Interviewer: The target is a DUF2267 domain-containing protein from Actinomycetes.

Its sequence: MTPTGYPAFDSTLKKTNGILKQIERSYSWPKERRNQSYAALRVVLHTLRDRLTVEEAAQLSAQLPLLVRGIYFEGWDPSKVPIKMHRDDFLRRIRDDFPFELPDGIERLVGTTLEALRRHVTVGEWNDVRASLPKDLVAILP

The starting nanobody: QVQLVESGGGLVQAGGSLRLSCAASGSIIGKSASGWYRQAPGKQRELVAAILIDGLISYADSVKGRFTLSRDNAKNTVYLQMNSLKPEDTAVYYCNVQWYEPYWGQGTQVTVSS

This is the structural model for those sequences.
Amino acid sequence: MTPTGYPAFDSTLKKTNGILKQIERSYSWPKERRNQSYAALRVVLHTLRDRLTVEEAAQLSAQLPLLVRGIYFEGWDPSKVPIKMHRDDFLRRIRDDFPFELPDGIERLVGTTLEALRRHVTVGEWNDVRASLPKDLVAILP
Amino acid sequence: QVQLVESGGGLVQAGGSLRLSCAASGSIIGKSASGWYRQAPGKQRELVAAILIDGLISYADSVKGRFTLSRDNAKNTVYLQMNSLKPEDTAVYYCNVQWYEPYWGQGTQVTVSS
């Protein structure tokens, strides 16, 4: 990876790669499978974003690293949110848009990815997100 | 519940081309991730190319620039155009659709002779 030479850009790249590496380490995926950890981050971010109201989605986004925030907002249609989701709908939407094989199912991947994201969000904001969700869906947030 | 029918495999000389097709038994292409995997003898099955619901396509590094994935939602079909084929591309190619659970085709053999 070649630094950009601008500290703010290098910082967001480092933070984003750190999230991907945390997912990869949990699965013992080699760095050649970065497309898998990226797909996981993307689909989890998009599904969570779409579960939140416009206000909630904006509040969460303000705490994400700059590049992660860009991924989070890619393709967002605020006129169609919040999409009502309980636990099974949330997991199904992620499963349906994750093309790689997972021998132990999607729930572990979701939990791993959310844990990596949580480290970049204040306890207060994370608790606000949790409070906005149904109980069965909250159970999968770390 | 979902049936996937692959076609288009065969024997081809290095540098040649093949086009794989995968027809799904329901209106699910475009509503879930779909694509192609391959498995060479003695190796693990690997993703070749996948298209997500919103149309974003992911390719294995080994096939970028040579293979093109596309889909036709009206025909419930995904296609893999394989150009500049190499002996290393020899494998059984499987269609995959992620509809509530993963579904797989029966596999189609692609053999690239040197």
């Amino acid at each position: 990876m070649t630094p950009t030479g601008y500290p703010a850009f290098d910082s967001t790249l480092k933070k984003t790669n750190g999230i991907l590496k945390q997912i990869e380490r949990s699965y013992s995926w080699p760095k050649e499978r970065r497309n898998q950890s990226y797909a996981a981050l993307r689909v989890v971010l998009h599904t969570l974003r779409d579960r939140l109201t416009v206000e909630e989605a904006a509040q969460l986004s303000a705490q994400l690293p700059l590049l992660v925030r860009g991924i989070y907002f890619e393709g967002w249609d605020p006129s169609k949110v919040p999409i009502k989701m309980h636990r099974d709908d949330f997991l199904r939407r992620i499963r349906d848009d994750f093309p790689f094989e997972l021998p132990d199912g999607i729930e572990r991947l979701v939990g791993t990815t959310l844990e990596a994201l949580r480290r970049h969000v204040t306890v207060g904001e994370w608790n606000d997100v949790r409070a906005s969700l149904p109980k069965d869906l909250v159970a999968i947030l770390p | 519940q979902v049936q996937l029918v692959e076609s288009g495999g065969g024997l081809v000389q290095a540098g040649g081309s093949l086009r794989l097709s995968c027809a799904a038994s329901g209106s699910i292409i475009g509503k879930s991730a779909s694509g192609w995997y391959r498995q060479a003898p003695g190796k693990q099955r690997e993703l070749v190319a996948a298209i997500l619901i919103d149309g974003l396509i992911s390719y294995a590094d080994s096939v970028k620039g040579r293979f093109t994935l596309s889909r036709d939602n009206a025909k419930n079909t995904v296609y893999l155009q394989m150009n500049s084929l190499k002996p290393e591309d020899t494998a059984v190619y499987y269609c995959n659709v992620q509809w509530y659970e993963p579904y797989w085709g029966q596999g189609t053999q692609v053999t690239v002779s040197s």

Designer: All structures and binding outcomes here are computed predictions, not experimental measurements.

Interviewer: Numbering sequentially along each chain, the first substitution is E101R in the binder's CDR3. What happens?

Designer: Predicted binding is essentially unchanged. The glutamate has no lasting contact with the target, and the arginine only grazes target R95, so the charge here probably matters little. The starting design remains the running best.

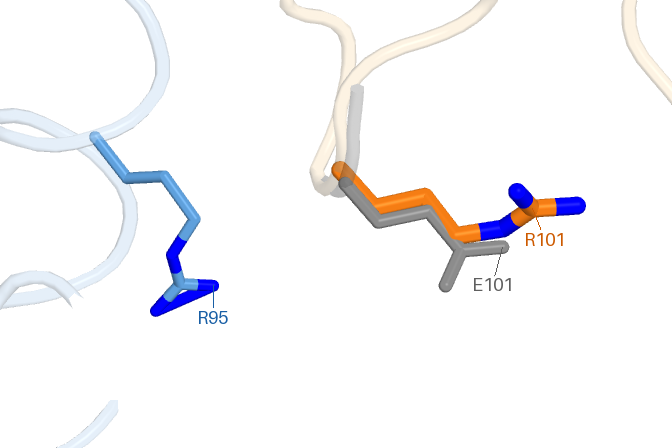
Binder E101R is shown with target R95, with the old side chain gray, the new one orange and the target residue blue. In every panel, a dashed line is a polar contact in that particular model; the text goes by what most predictions agree on, which may be fewer bonds.

Interviewer: What about W99R, also in CDR3?

Designer: It is predicted to impair binding severely. The tryptophan only brushes target D96, yet with arginine the nanobody has no reliable placement on the target. So faint a contact does not explain the loss. W99 stays.

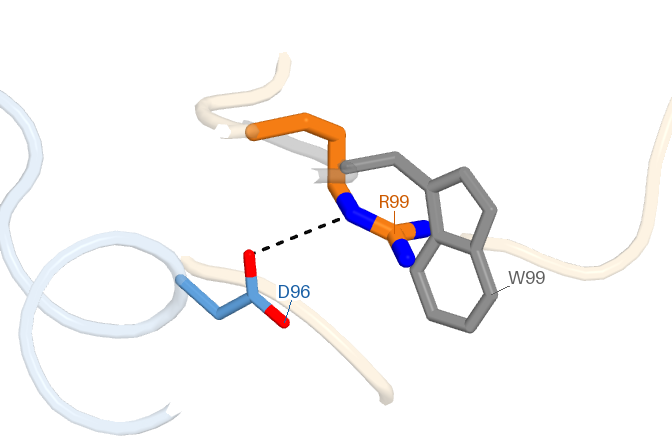
Binder W99R is shown with target D96.

Interviewer: And Q98A, one position earlier?

Designer: That is computed to be unfavorable. The glutamine rests against target D96 and P99 and hydrogen-bonds to the backbone of target F98. Alanine keeps only the D96 contact, presumably being too short to reach further, so Q98 is retained.

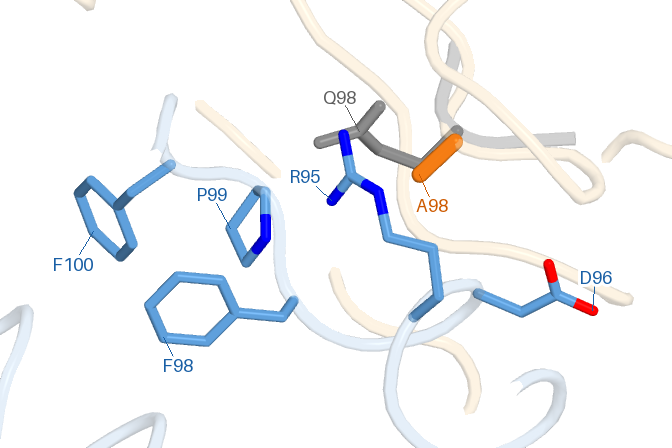
Binder Q98A appears with target D96, F98 and P99.

Interviewer: How does L52F in CDR2 fare?

Designer: It is predicted to improve binding greatly. The leucine lies against target D97 and P99. Phenylalanine keeps both and also reaches A39 and V43 on a target helix. The larger ring seems to cover a hydrophobic patch that leucine leaves unused. This variant becomes the running best.

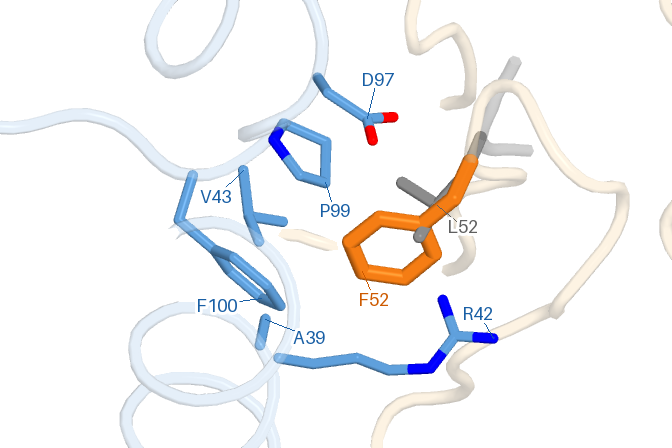
Binder L52F is drawn with target A39, V43, D97 and P99.

Interviewer: With F52 in place, what does Q98A do?

Designer: Predicted binding is again reduced. Alanine still touches target D96 but gives up P99. Elsewhere, binder S32 gains a contact with D96, while binder F52 loses target V43. Here the glutamine has no hydrogen bond to target F98 to lose, which suggests that its packing matters in itself. The substitution is dropped.

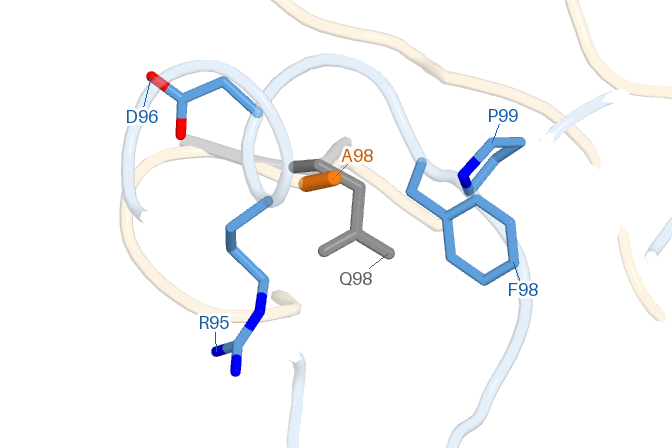
Binder Q98A is shown with target R95, D96, F98 and P99.

Interviewer: And the binder's E101R on this running best?

Designer: It is predicted to be neutral, as before. Neither side chain holds a contact with the target, which fits a position outside the interface. The glutamate stays.

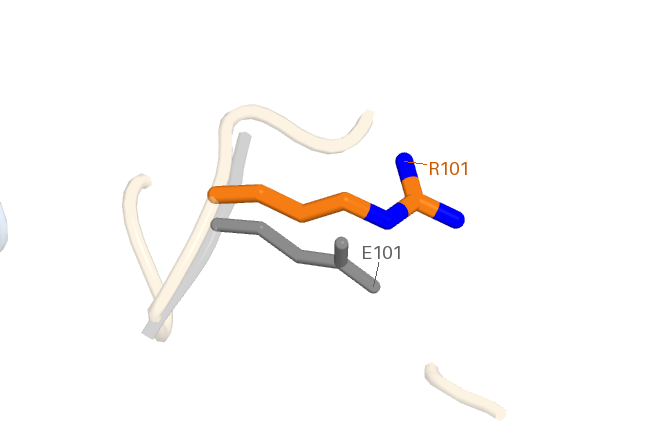
Binder E101R is shown, with no target residue near enough to draw.

Interviewer: What does W99R do alongside F52?

Designer: The calculation strongly disfavors it. The tryptophan's light touch on target D96 gives way to a positive charge near target R92. Repulsion may contribute, and the tryptophan may also help shape CDR3. Either would fit both W99R variants, but neither is established. The running best is unchanged.

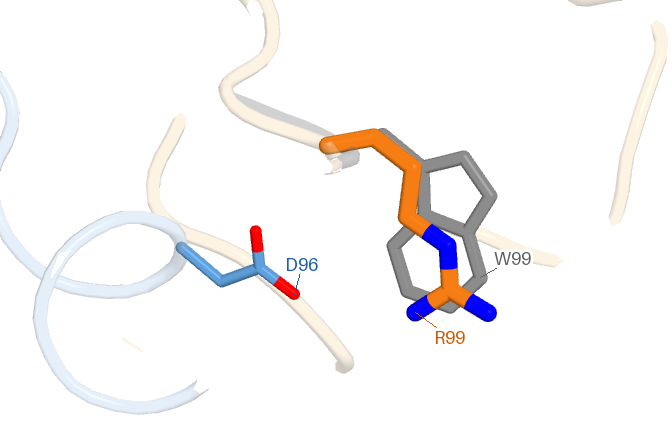
Binder W99R appears beside target D96.

Interviewer: In CDR1, what comes of A33G?

Designer: Predicted binding is sharply reduced. The alanine makes a main-chain hydrogen bond with the backbone of target D96 and nestles against target D97 and P99. Glycine keeps the bond but loses the packing. Binder Y37 also loses its hydrogen bond to the P99 backbone, and binder F52 its contact with D97, though binder A50 now meets target F100. The methyl group probably fills a small space and steadies its surroundings, so A33 stays.

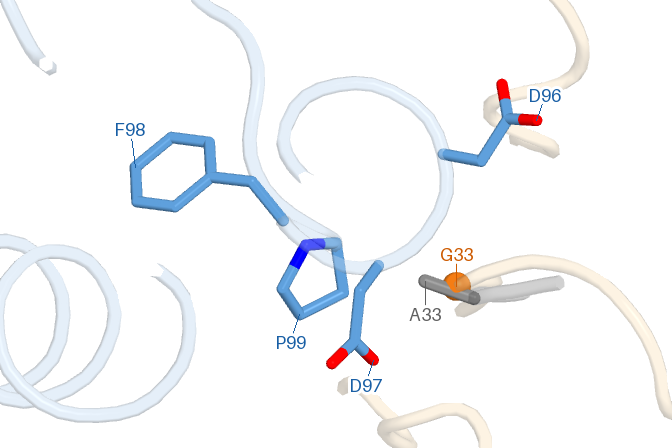
Binder A33G is drawn with target D96, D97, F98 and P99.

Interviewer: How about I53L in CDR2?

Designer: It is predicted to be deleterious. Both residues hydrogen-bond to target D97 through their backbone, but only isoleucine also presses against it. Binder S32 picks up a contact with target D96, apparently without compensating. The side chains are isomers, so branching close to the backbone is probably what suits this spot. I53 is kept.

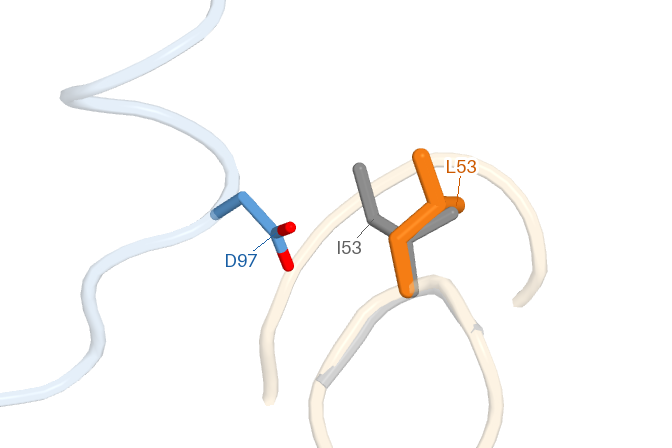
Binder I53L is shown with target D97.

Interviewer: And Y59L, further along CDR2?

Designer: Predicted binding is about the same. The tyrosine only skims target N35, and leucine makes no persistent contact, so the ring appears to add little at this edge. The running best keeps Y59.

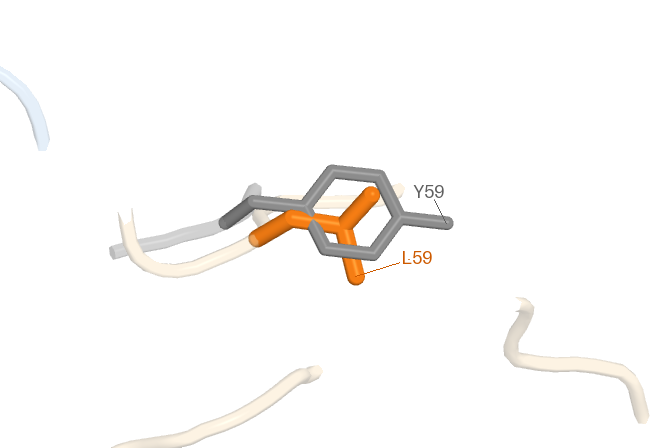
Binder Y59L is shown, with no target residue close enough to include.

Interviewer: What is the result for L56Y, in the same loop?

Designer: It is computed to be favorable. Leucine leans on target R42, while tyrosine lies against both R42 and target Y38, a helical turn away. A flat ring can pair well with arginine and with another aromatic, and that broader contact likely explains the gain. The variant with F52 and Y56 becomes the running best.

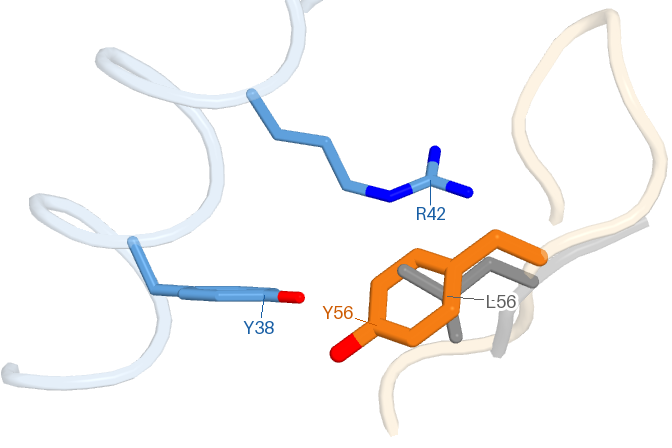
Binder L56Y appears with target Y38 and R42.

Interviewer: Back in CDR3, how does Y100N compare?

Designer: The substitution is predicted to be neutral. Asparagine loses the tyrosine's contact with target R92 but keeps the backbone hydrogen bond to target D96, and binder S58 gains a hydrogen bond to target N35. Either the ring contributes little or the new bond offsets its loss. Y100 stays.

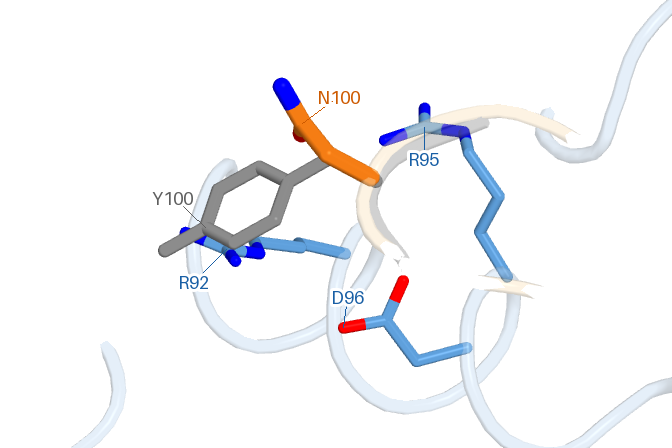
Binder Y100N is drawn with target R92, R95 and D96.

Interviewer: What follows from D54I in CDR2?

Designer: It is computed to be highly unfavorable. The aspartate forms a salt bridge with target R42, which isoleucine cannot do, and no dependable bound arrangement emerges for the variant. That suggests the charge pair helps anchor CDR2. D54 is retained.

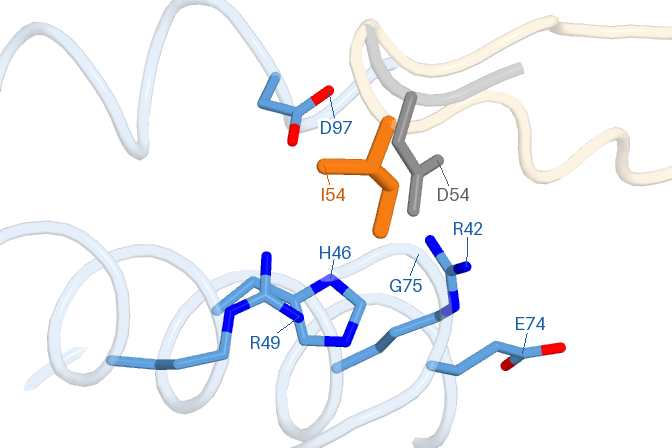
Binder D54I, laid onto the earlier design's pose, is shown with target residues including R42, H46 and D97.

Interviewer: And Q98G in CDR3?

Designer: Predicted binding is greatly reduced. Where glutamine sits against target D96 and P99, glycine hardly reaches D96, and binder Y37 stops packing against target E101. As with alanine, shortening the side chain seems costly, and glycine may loosen the loop as well. The running best stands.

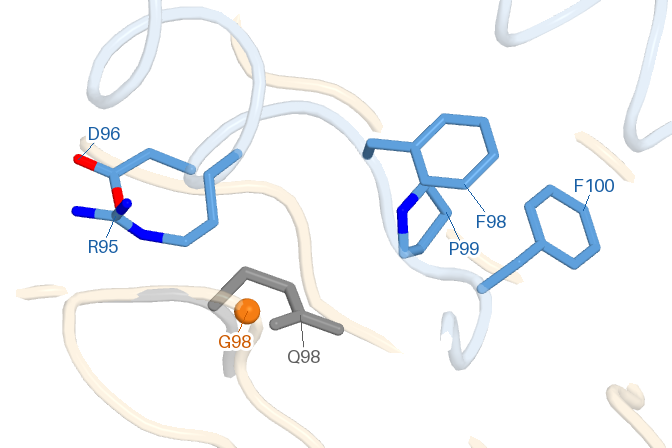
Binder Q98G appears with target D96, F98 and P99.

Interviewer: What does A33H do in CDR1?

Designer: It is strongly disfavored by the calculation. Alanine fits against target D97 and P99 while bonding to the D96 backbone, whereas the histidine variant cannot be placed with confidence. The ring is probably too bulky where the two backbones meet. Taken with glycine, this points to a space about the size of a methyl group. A33 remains.

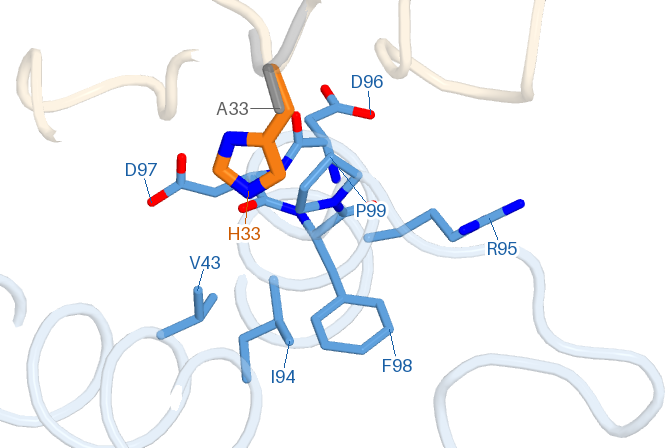
Binder A33H, laid onto the earlier design's pose, is shown with target residues including D96, D97 and P99.

Interviewer: Which design is best overall?

Designer: The one carrying L52F and L56Y. Its predicted binding is greatly improved over the start, and its interface is modelled with confidence.

Its sequence: QVQLVESGGGLVQAGGSLRLSCAASGSIIGKSASGWYRQAPGKQRELVAAIFIDGYISYADSVKGRFTLSRDNAKNTVYLQMNSLKPEDTAVYYCNVQWYEPYWGQGTQVTVSS

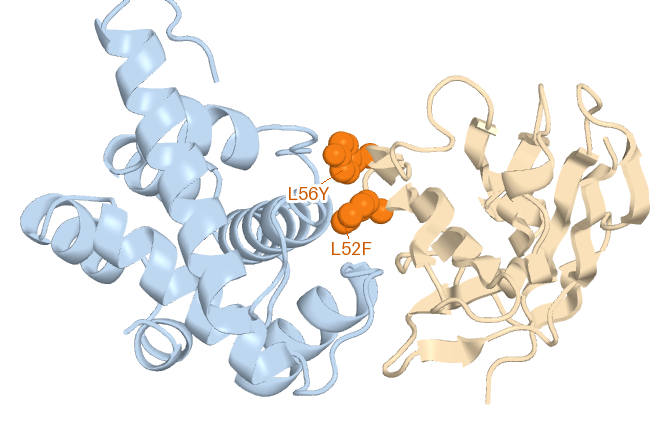
The whole final complex is shown with the target pale blue, the binder pale orange and the side chains that differ from the start as orange spheres.

Interviewer: So what does this target want from a binder?

Designer: The predictions favor a close fit along target D96 to E101, together with cover for the helix bearing Y38, A39, R42 and V43. Against that helix they prefer aromatics to leucine, with phenylalanine at binder position 52 and tyrosine at 56, plus aspartate at 54 to pair with R42. Around target D96, D97 and P99, they favor a small alanine at binder position 33, a beta-branched isoleucine at 53 and the reach of glutamine at 98.

The modelled framework takes part too, although no variant probes it. Binder Y37 hydrogen-bonds to the target backbone at P99 and E101, binder L47 meets target F100, and binder R45 forms a salt bridge with target E101, which binder W104 also touches.

On the binder, the predictions argue against glycine or histidine at 33, leucine at 53, isoleucine at 54, trimming 98 to alanine or glycine, and replacing W99 with arginine, despite how little that tryptophan touches the target. Binder positions 59, 100 and 101 appear tolerant, at least of the substitutions tried.